Scientist: The target is the major tropism determinant N-terminal domain-containing protein.

Target sequence: MAQIIQHRRDTKANWEQYDPVLAAGEVAVQTDTYQIKVGDGVKKWSELPFVSFGLLDNPEGYFETLSITGVVYDANNMPTEITFSNGSKALYTYDAATGLLTETDYTKEDGTTVFYKVQYTYDTNNLLTSVTRSYV

Starting binder: SEKEEKLQLYKEFLKTLEILYAFAAAKHEKYMEEYKESGDEEDLEQAKKFEKRLERLEKQIEQLKKLIEKIEKELQ

The two are predicted to dock like this:
């Protein structure tokens, strides 16, 4: 019979409330967002970054786990910036003539360091011709 | 594979468009409410701009869903 092994796990609220120092190599699961932290034996849970495995292969999946906590609009009332619950941002760039989205930039948790970009191109009929990604 | 990467990027773009749609819909609703309260024609003009923007986003979303379905069938 297969055994079930569960890592130390709790909700975000409980992790923040207890805020324990995680042992070196200890895996802590945040159950309400499906995110993981790995302890170093020194820092409290709140001082550790979430493990970003899959971020390079599936950035959409990573940001989908986060809540949106803010939005900034330009003078044309187009969203230019979305802030996620961990401090990361999505930054939107539009073509001035068409109003179509041409680029989305994603930042690290500092809200400023861009690490991932997605670019969109369109034909003369405004139909999507490409979606390409790049890592900064 | 190249098709699998494209599918992932198209699905990512679809989620981005749905987010933009939600924010545009919220702006449209706010300008319509302000127009109902104020009678200010500037509010109605803004609401009409957002209505056109929502229509464009709906078309993009529908076209993208069709592209995604096509790729998914090719991967079966």
């Amino acid at each position: 019979m297969a055994q079930i092994i569960q890592h130390r796990r709790d909700t975000k609220a409980n992790w923040e409330q207890y805020d324990p120092v995680l042992a070196a190599g200890e895996v802590a699961v945040q159950t309400d967002t499906y995110q993981i932290k790995v302890g170093d034996g020194v820092k409290k849970w709140s001082e550790l970054p979430f493990v970003s495995f899959g971020l390079l292969d599936n950035p959409e999946g990573y940001f989908e786990t986060l809540s949106i906590t803010g939005v900034v609009y330009d003078a044309n009332n187009m969203p230019t910036e979305i802030t996620f619950s961990n401090g990361s941002k999505a930054l939107y760039t539009y073509d001035a003539a068409t109003g179509l989205l041409t680029e989305t930039d994603y930042t690290k948790e500092d809200g400023t360091t861009v690490f991932y970009k997605v670019q969109y191109t369109y034909d003369t009929n405004n139909l999507l011709t490409s979606v390409t990604r790049s890592y900064v | 594979s190249e098709k699998e990467e494209k599918l992932q990027l198209y699905k990512e773009f679809l989620k981005t468009l749905e987010i933009l749609y939600a924010f545009a819909a919220a702006k449209h609703e706010k300008y319509m409410e302000e127009y109902k309260e104020s009678g200010d024609e500037e509010d109605l003009e803004q609401a009409k701009k957002f209505e056109k923007r929502l229509e464009r986003l709906e078309k993009q979303i529908e076209q993208l869903k069709k592209l995604i379905e096509k790729i998914e069938k090719e991967l079966q």

Colleague: All the structures and effects here are computed predictions of the interface, not measurements.

Scientist: Should I expect E5D/F13H in the binder to leave binding intact, or change it?

Colleague: Change it for the worse, by prediction, so we keep the starting sequence. On the binder's first helix, E5 forms a salt bridge with target R133, which the shorter aspartate hardly reaches. H13 still lies against target Y120 and L128, but is more polar than phenylalanine in a hydrophobic spot. Either mutation could be responsible.

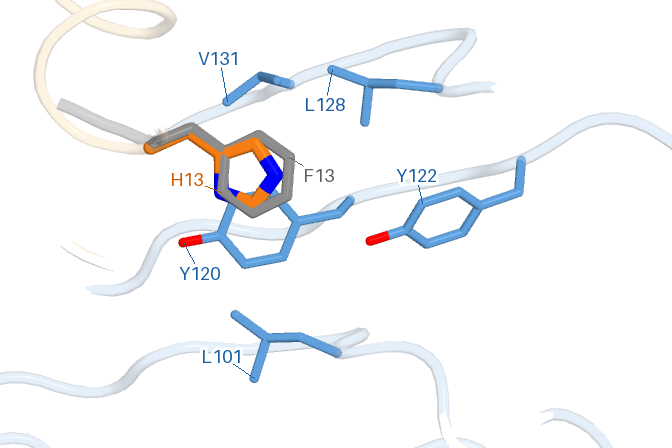
F13H beside target Y120, L128 and V131, with the old side chain gray, the new one orange and target residues blue. Each close-up shows one of several predicted models, with close polar atoms joined by dashes; the description keeps to bonds found in a majority of the models.

Scientist: For K49V, which way does binding move?

Colleague: Neither way in the model, and the parent sequence stays. At this position on the binder's second helix, neither lysine nor valine makes a lasting target contact.

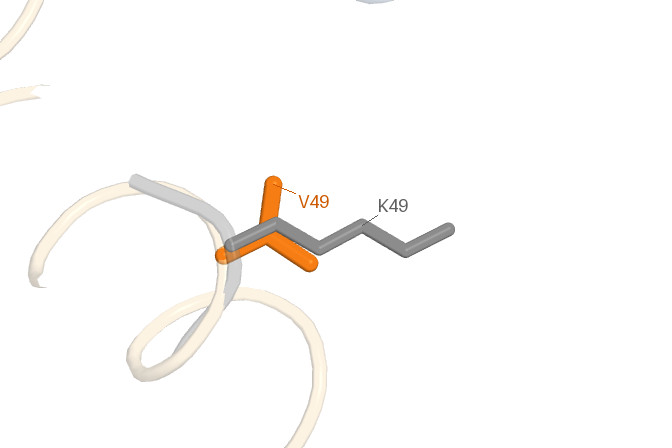
K49V, with no target residue near enough to draw.

Scientist: Would Q8K/K27M be a gain or a loss?

Colleague: A large predicted loss, so it is dropped. Binder Q8 only grazes the target. Lysine there hydrogen-bonds to the backbone of target D57 and meets N58, but brings positive charge close to R133. M27 keeps the lysine's contacts with target Y73 and N77, while binder T16 and I19 lose their packing. Charge repulsion is a plausible cause, though this mutant cannot separate the mutations.

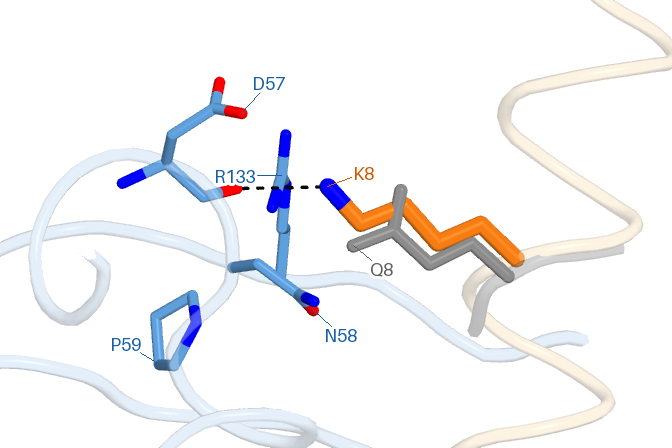
Q8K near target D57, N58 and R133.

Scientist: Does Q63H outperform the parent sequence?

Colleague: Yes, it is predicted to bind better and becomes the parent sequence. On the second helix, glutamine only brushes target L127, whereas histidine rests against it. The flat ring probably covers that loop leucine better than a flexible amide does.

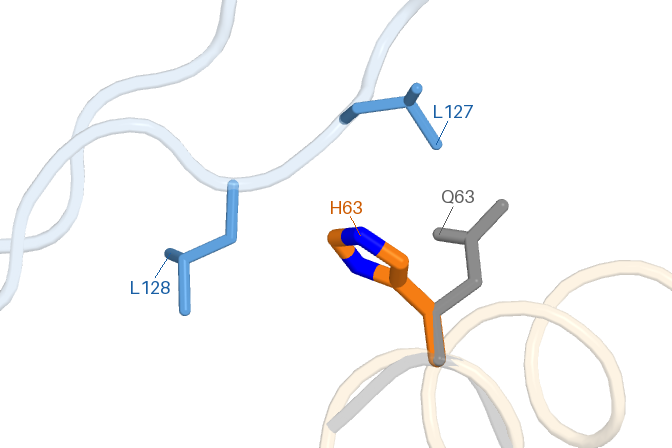
Q63H beside target L127 and L128.

Scientist: If we make L20F, do we lose affinity?

Colleague: Yes, predicted affinity falls sharply, so leucine stays. Binder L20 nestles against target P79 and Y92. Phenylalanine keeps both and also reaches Y94 and L101, but binder K27 and Y31 lose their hydrogen bonds to target N77. The rigid ring may be shifting the helix, so touching more of the target need not mean fitting it better.

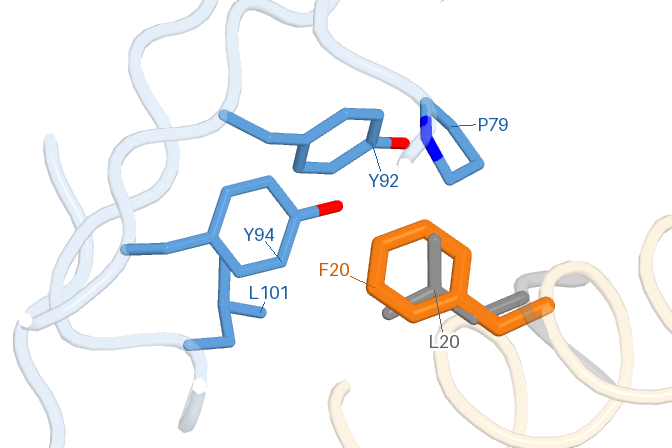
L20F among target P79, Y92, Y94 and L101.

Scientist: Should I expect E12N/R53N to change binding?

Colleague: Yes, for the better in the model, and both are carried forward. Binder E12 hydrogen-bonds to target Y116 but sits against E60, another acid. Neutral N12 instead hydrogen-bonds to target N58 and E60, plausibly relieving repulsion. Binder N53 keeps the arginine's contacts with target M78 and the N76 backbone, giving up the N77 backbone. Binder Q60 and L67 also settle against target L100 and L128. Neither mutation can take the credit alone.

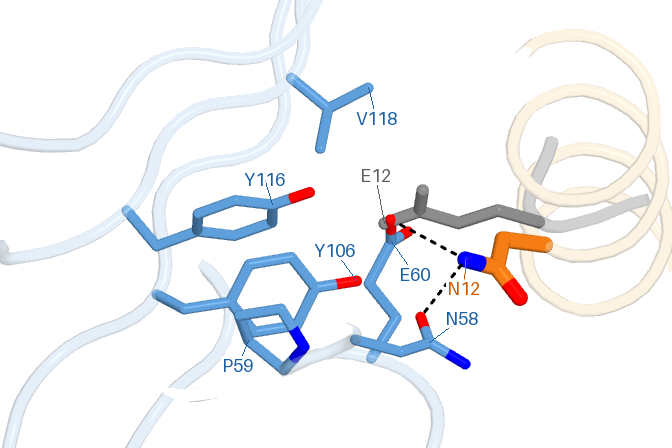
E12N near target N58, E60 and Y116.

Scientist: In which direction does F23V move binding?

Colleague: No real movement is predicted, so we keep F23. Its ring, on the first helix, covers target I68, V71, Y73 and I82. The smaller valine holds V71, picks up P79 and makes a backbone hydrogen bond to Y73. This patch apparently does not require an aromatic ring.

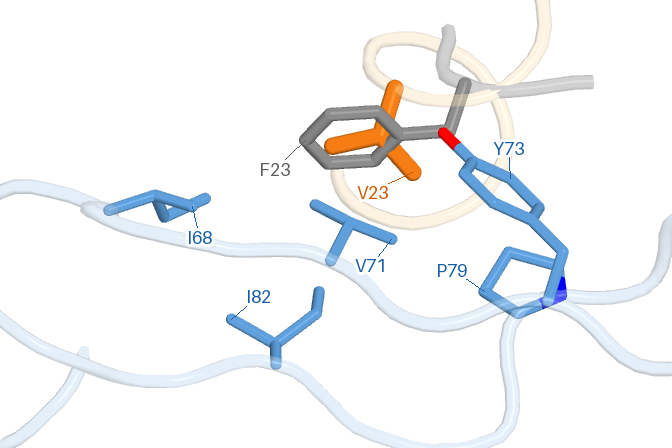
V23 replacing F23 near target V71, Y73, P79 and I82.

Scientist: Is E4D a gain or a loss?

Colleague: Neither, by prediction, and it is not kept. Both acids, near the binder's N-terminus, lack a stable target contact, so the shortening probably matters little.

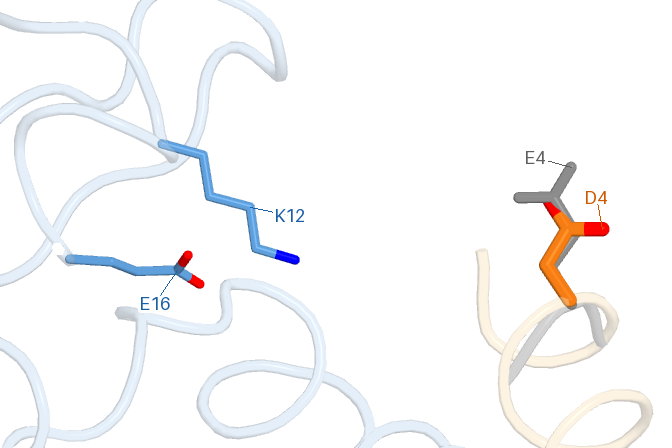
E4D with target K12 and E16.

Scientist: Is it correct that K27E beats the parent sequence?

Colleague: No, modelled binding is on par, so K27 stays. The lysine lies along target Y73 and N77, and glutamate keeps only Y73, while binder Q46 and K49 take up contacts with N77. Tolerating a charge reversal suggests that the positive charge is not essential.

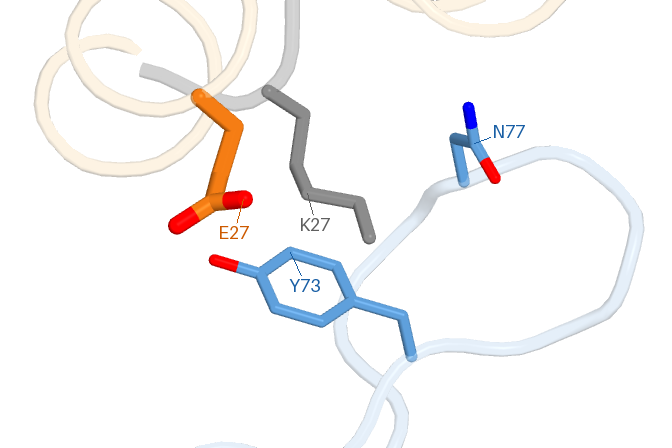
K27E beside target Y73 and N77.

Scientist: Does F23L/K49Q cost affinity?

Colleague: No, predicted affinity holds, and the parent sequence is unchanged. Binder L23 trades target I68 for P79 and retains V71, Y73 and I82, so the patch stays covered by a hydrophobic side chain. Q49 gives up the contact that lysine has with target N76 in this parent sequence, with no evident net cost.

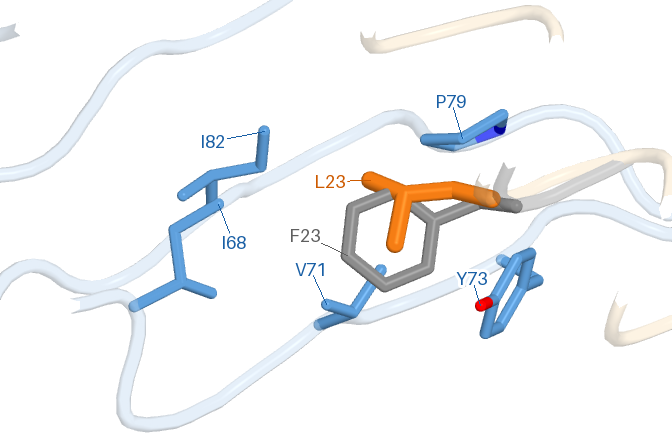
F23L near target I68, V71, Y73, P79 and I82.

Scientist: Would K27W/Y31V leave binding intact?

Colleague: Intact, the prediction says, and neither is adopted. Like lysine, tryptophan at binder position 27 lies against target Y73 and N77, and it adds a hydrogen bond to N77. Binder Y31 only skims N77, and valine has no persistent contact. This end of the first helix seems permissive.

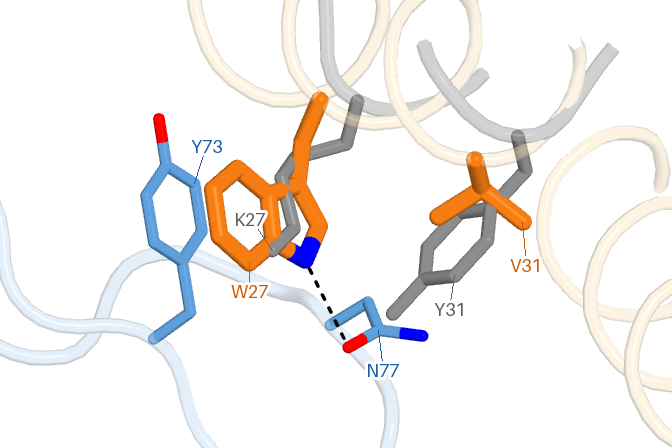
K27W/Y31V with target Y73 and N77.

Scientist: Which way does binding go with S1H/F23Q?

Colleague: Downward in the model, so the mutant is set aside. Binder position 1 makes no lasting contact as serine or histidine. Q23 still meets target V71 and Y73 but loses I68 and I82. A polar amide on that greasy patch is the likelier cause, given that valine and leucine are tolerated, though it is not isolated.

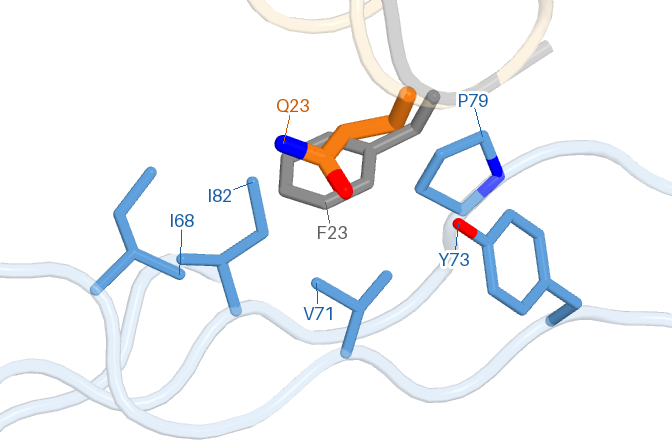
F23Q near target I68, V71, Y73 and I82.

Scientist: Would F50I be a gain or a loss?

Colleague: A predicted gain, making it the new parent sequence. On the second helix, both side chains rest against target N77. Binder K27 regains its hydrogen bond to N77, while K49 leaves target N76. The smaller isoleucine may let this loop seat better, but the contacts do not fully explain the gain.

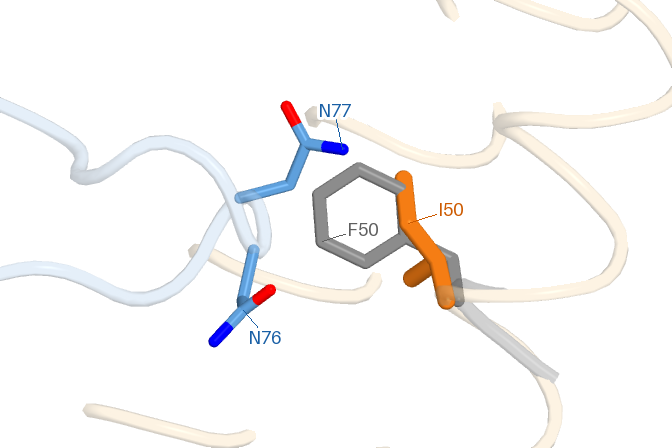
F50I beside target N76 and N77.

Scientist: Does T16V/F23L do better than the parent sequence?

Colleague: No, it is predicted to do about as well, and we keep neither. Binder T16 sits loosely near target Y92, and valine, with a methyl in place of the hydroxyl, packs against it. L23 again swaps target I68 for P79. The hydrophobic face seems to accept both without a net benefit.

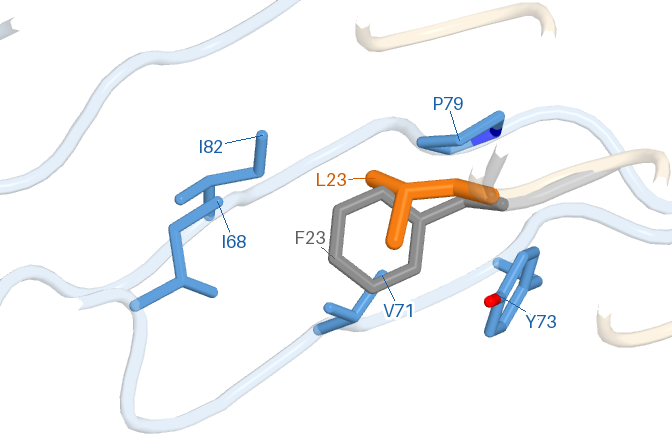
F23L amid target V71, Y73, P79 and I82.

Scientist: If we make L20M, does affinity fall?

Colleague: No, computed affinity is kept, and so is L20. Methionine leaves target P79, holds Y92 and extends to Y94 and L101. Phenylalanine reaches those residues too, which suggests that methionine's flexibility lets it fit where a ring fits poorly.

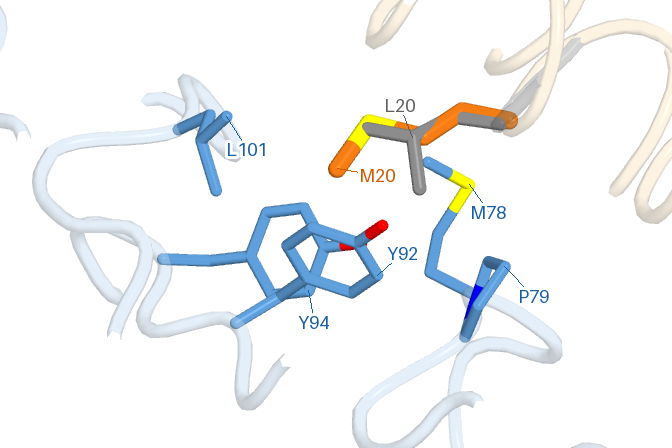
L20M among target P79, Y92, Y94 and L101.

Scientist: Should Y10F/I19V change binding?

Colleague: It should stay intact, by prediction, so the parent sequence stands. Binder F10 lies on target L128 and V131 just as tyrosine does, implying that the hydroxyl is dispensable. At binder position 19, both isoleucine and valine merely brush target I68 and I82.

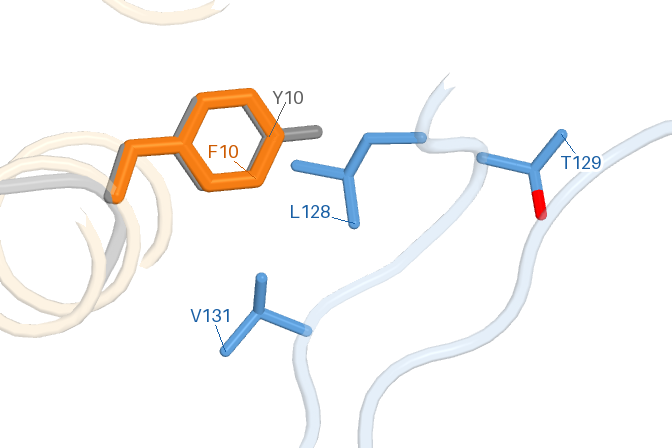
Y10F beside target L128, T129 and V131.

Scientist: And the direction for I19V alone?

Colleague: No predicted change, and I19 stays. Valine slips away from target I68 and only grazes I82. The missing methyl was probably contributing little.

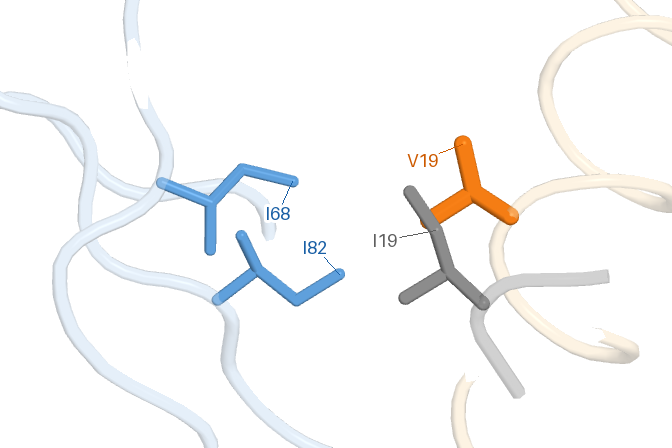
I19V near target I68 and I82.

Scientist: Is Y31V by itself a gain or a loss?

Colleague: Neither in the model, so Y31 remains. Its faint contact with target N77 disappears, as does binder K27's hydrogen bond to that residue. Neither interaction appears essential.

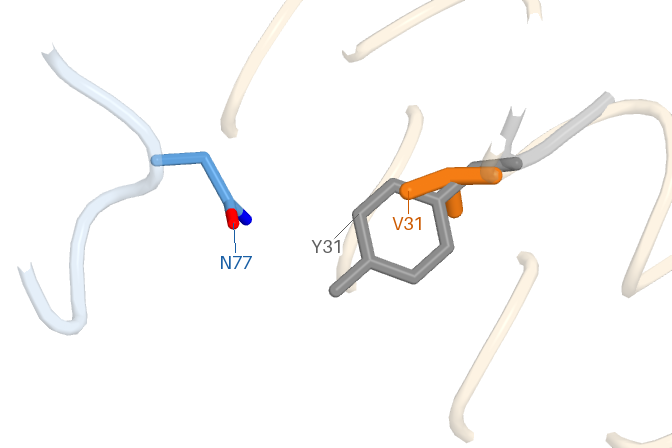
Y31V near target N77.

Scientist: Does L20Y/N53V outperform the parent sequence?

Colleague: No, it is predicted to bind far worse and is discarded. Binder Y20 keeps target P79 and reaches M78 and Y94, but loses Y92. V53 still touches target M78, yet the hydrogen bond to the N76 backbone is gone, and binder Y10 and L57 lose packing contacts. The result with L20F makes the ring a suspect, although N53V may contribute.

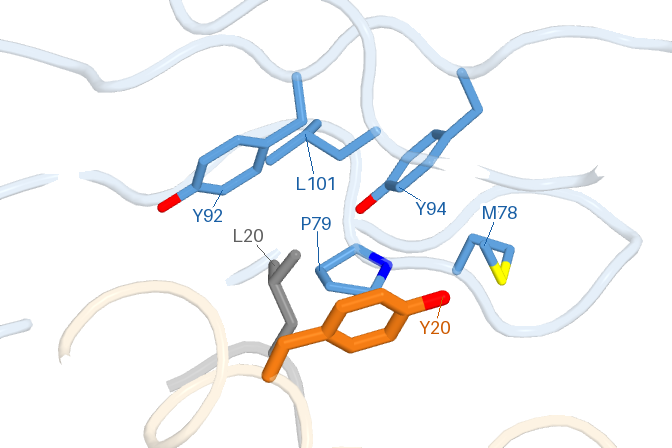
L20Y among target M78, P79, Y92 and Y94.

Scientist: Which design is best overall?

Colleague: The one carrying E12N/F50I/R53N/Q63H. It is predicted to bind far better than the start, with a confidently modelled interface.

Final binder: SEKEEKLQLYKNFLKTLEILYAFAAAKHEKYMEEYKESGDEEDLEQAKKIEKNLERLEKQIEHLKKLIEKIEKELQ

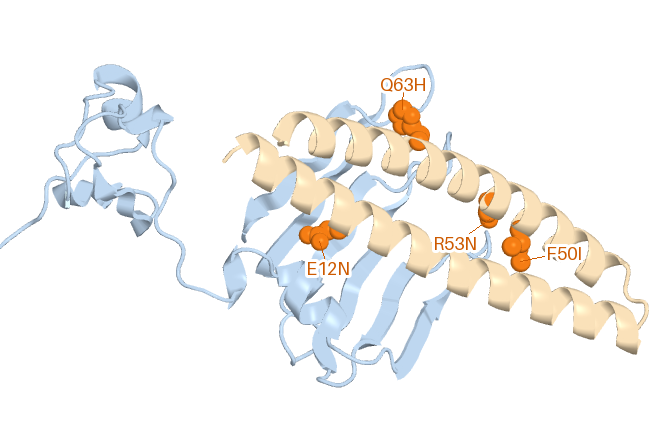
The final complex, with the target pale blue, the binder pale orange and the side chains that differ from the start as orange spheres.

Scientist: What does this target want from a binder?

Colleague: The predictions favor a hydrophobic face on the first helix, with binder L9, Y10 and F13 covering target V131, L128 and Y120. Position 20, against target P79 and Y92, suits leucine or methionine. Position 23, over the patch around target V71, accepts phenylalanine, leucine or valine. Along the polar edge, the best design pairs binder E5 with target R133, K15 with target E64, and neutral N12 with target N58 and E60.

On the second helix, the predictions favor isoleucine at 50 against target N77 and histidine at 63 against target L127. Binder N53 hydrogen-bonds to the target's N76 backbone, and R56, L57, Q60 and L67 extend the contact over target L100, M78 and L128. Binder positions 4, 19, 31 and 49 tolerate the changes tried, and 27 accepts glutamate.

The clearest thing to avoid is an aromatic ring at binder position 20. Less certainly, since they appear only in double mutants, the predictions also argue against polar side chains at 13 and 23, a shorter acid at 5, and positive charge at 8 beside target R133.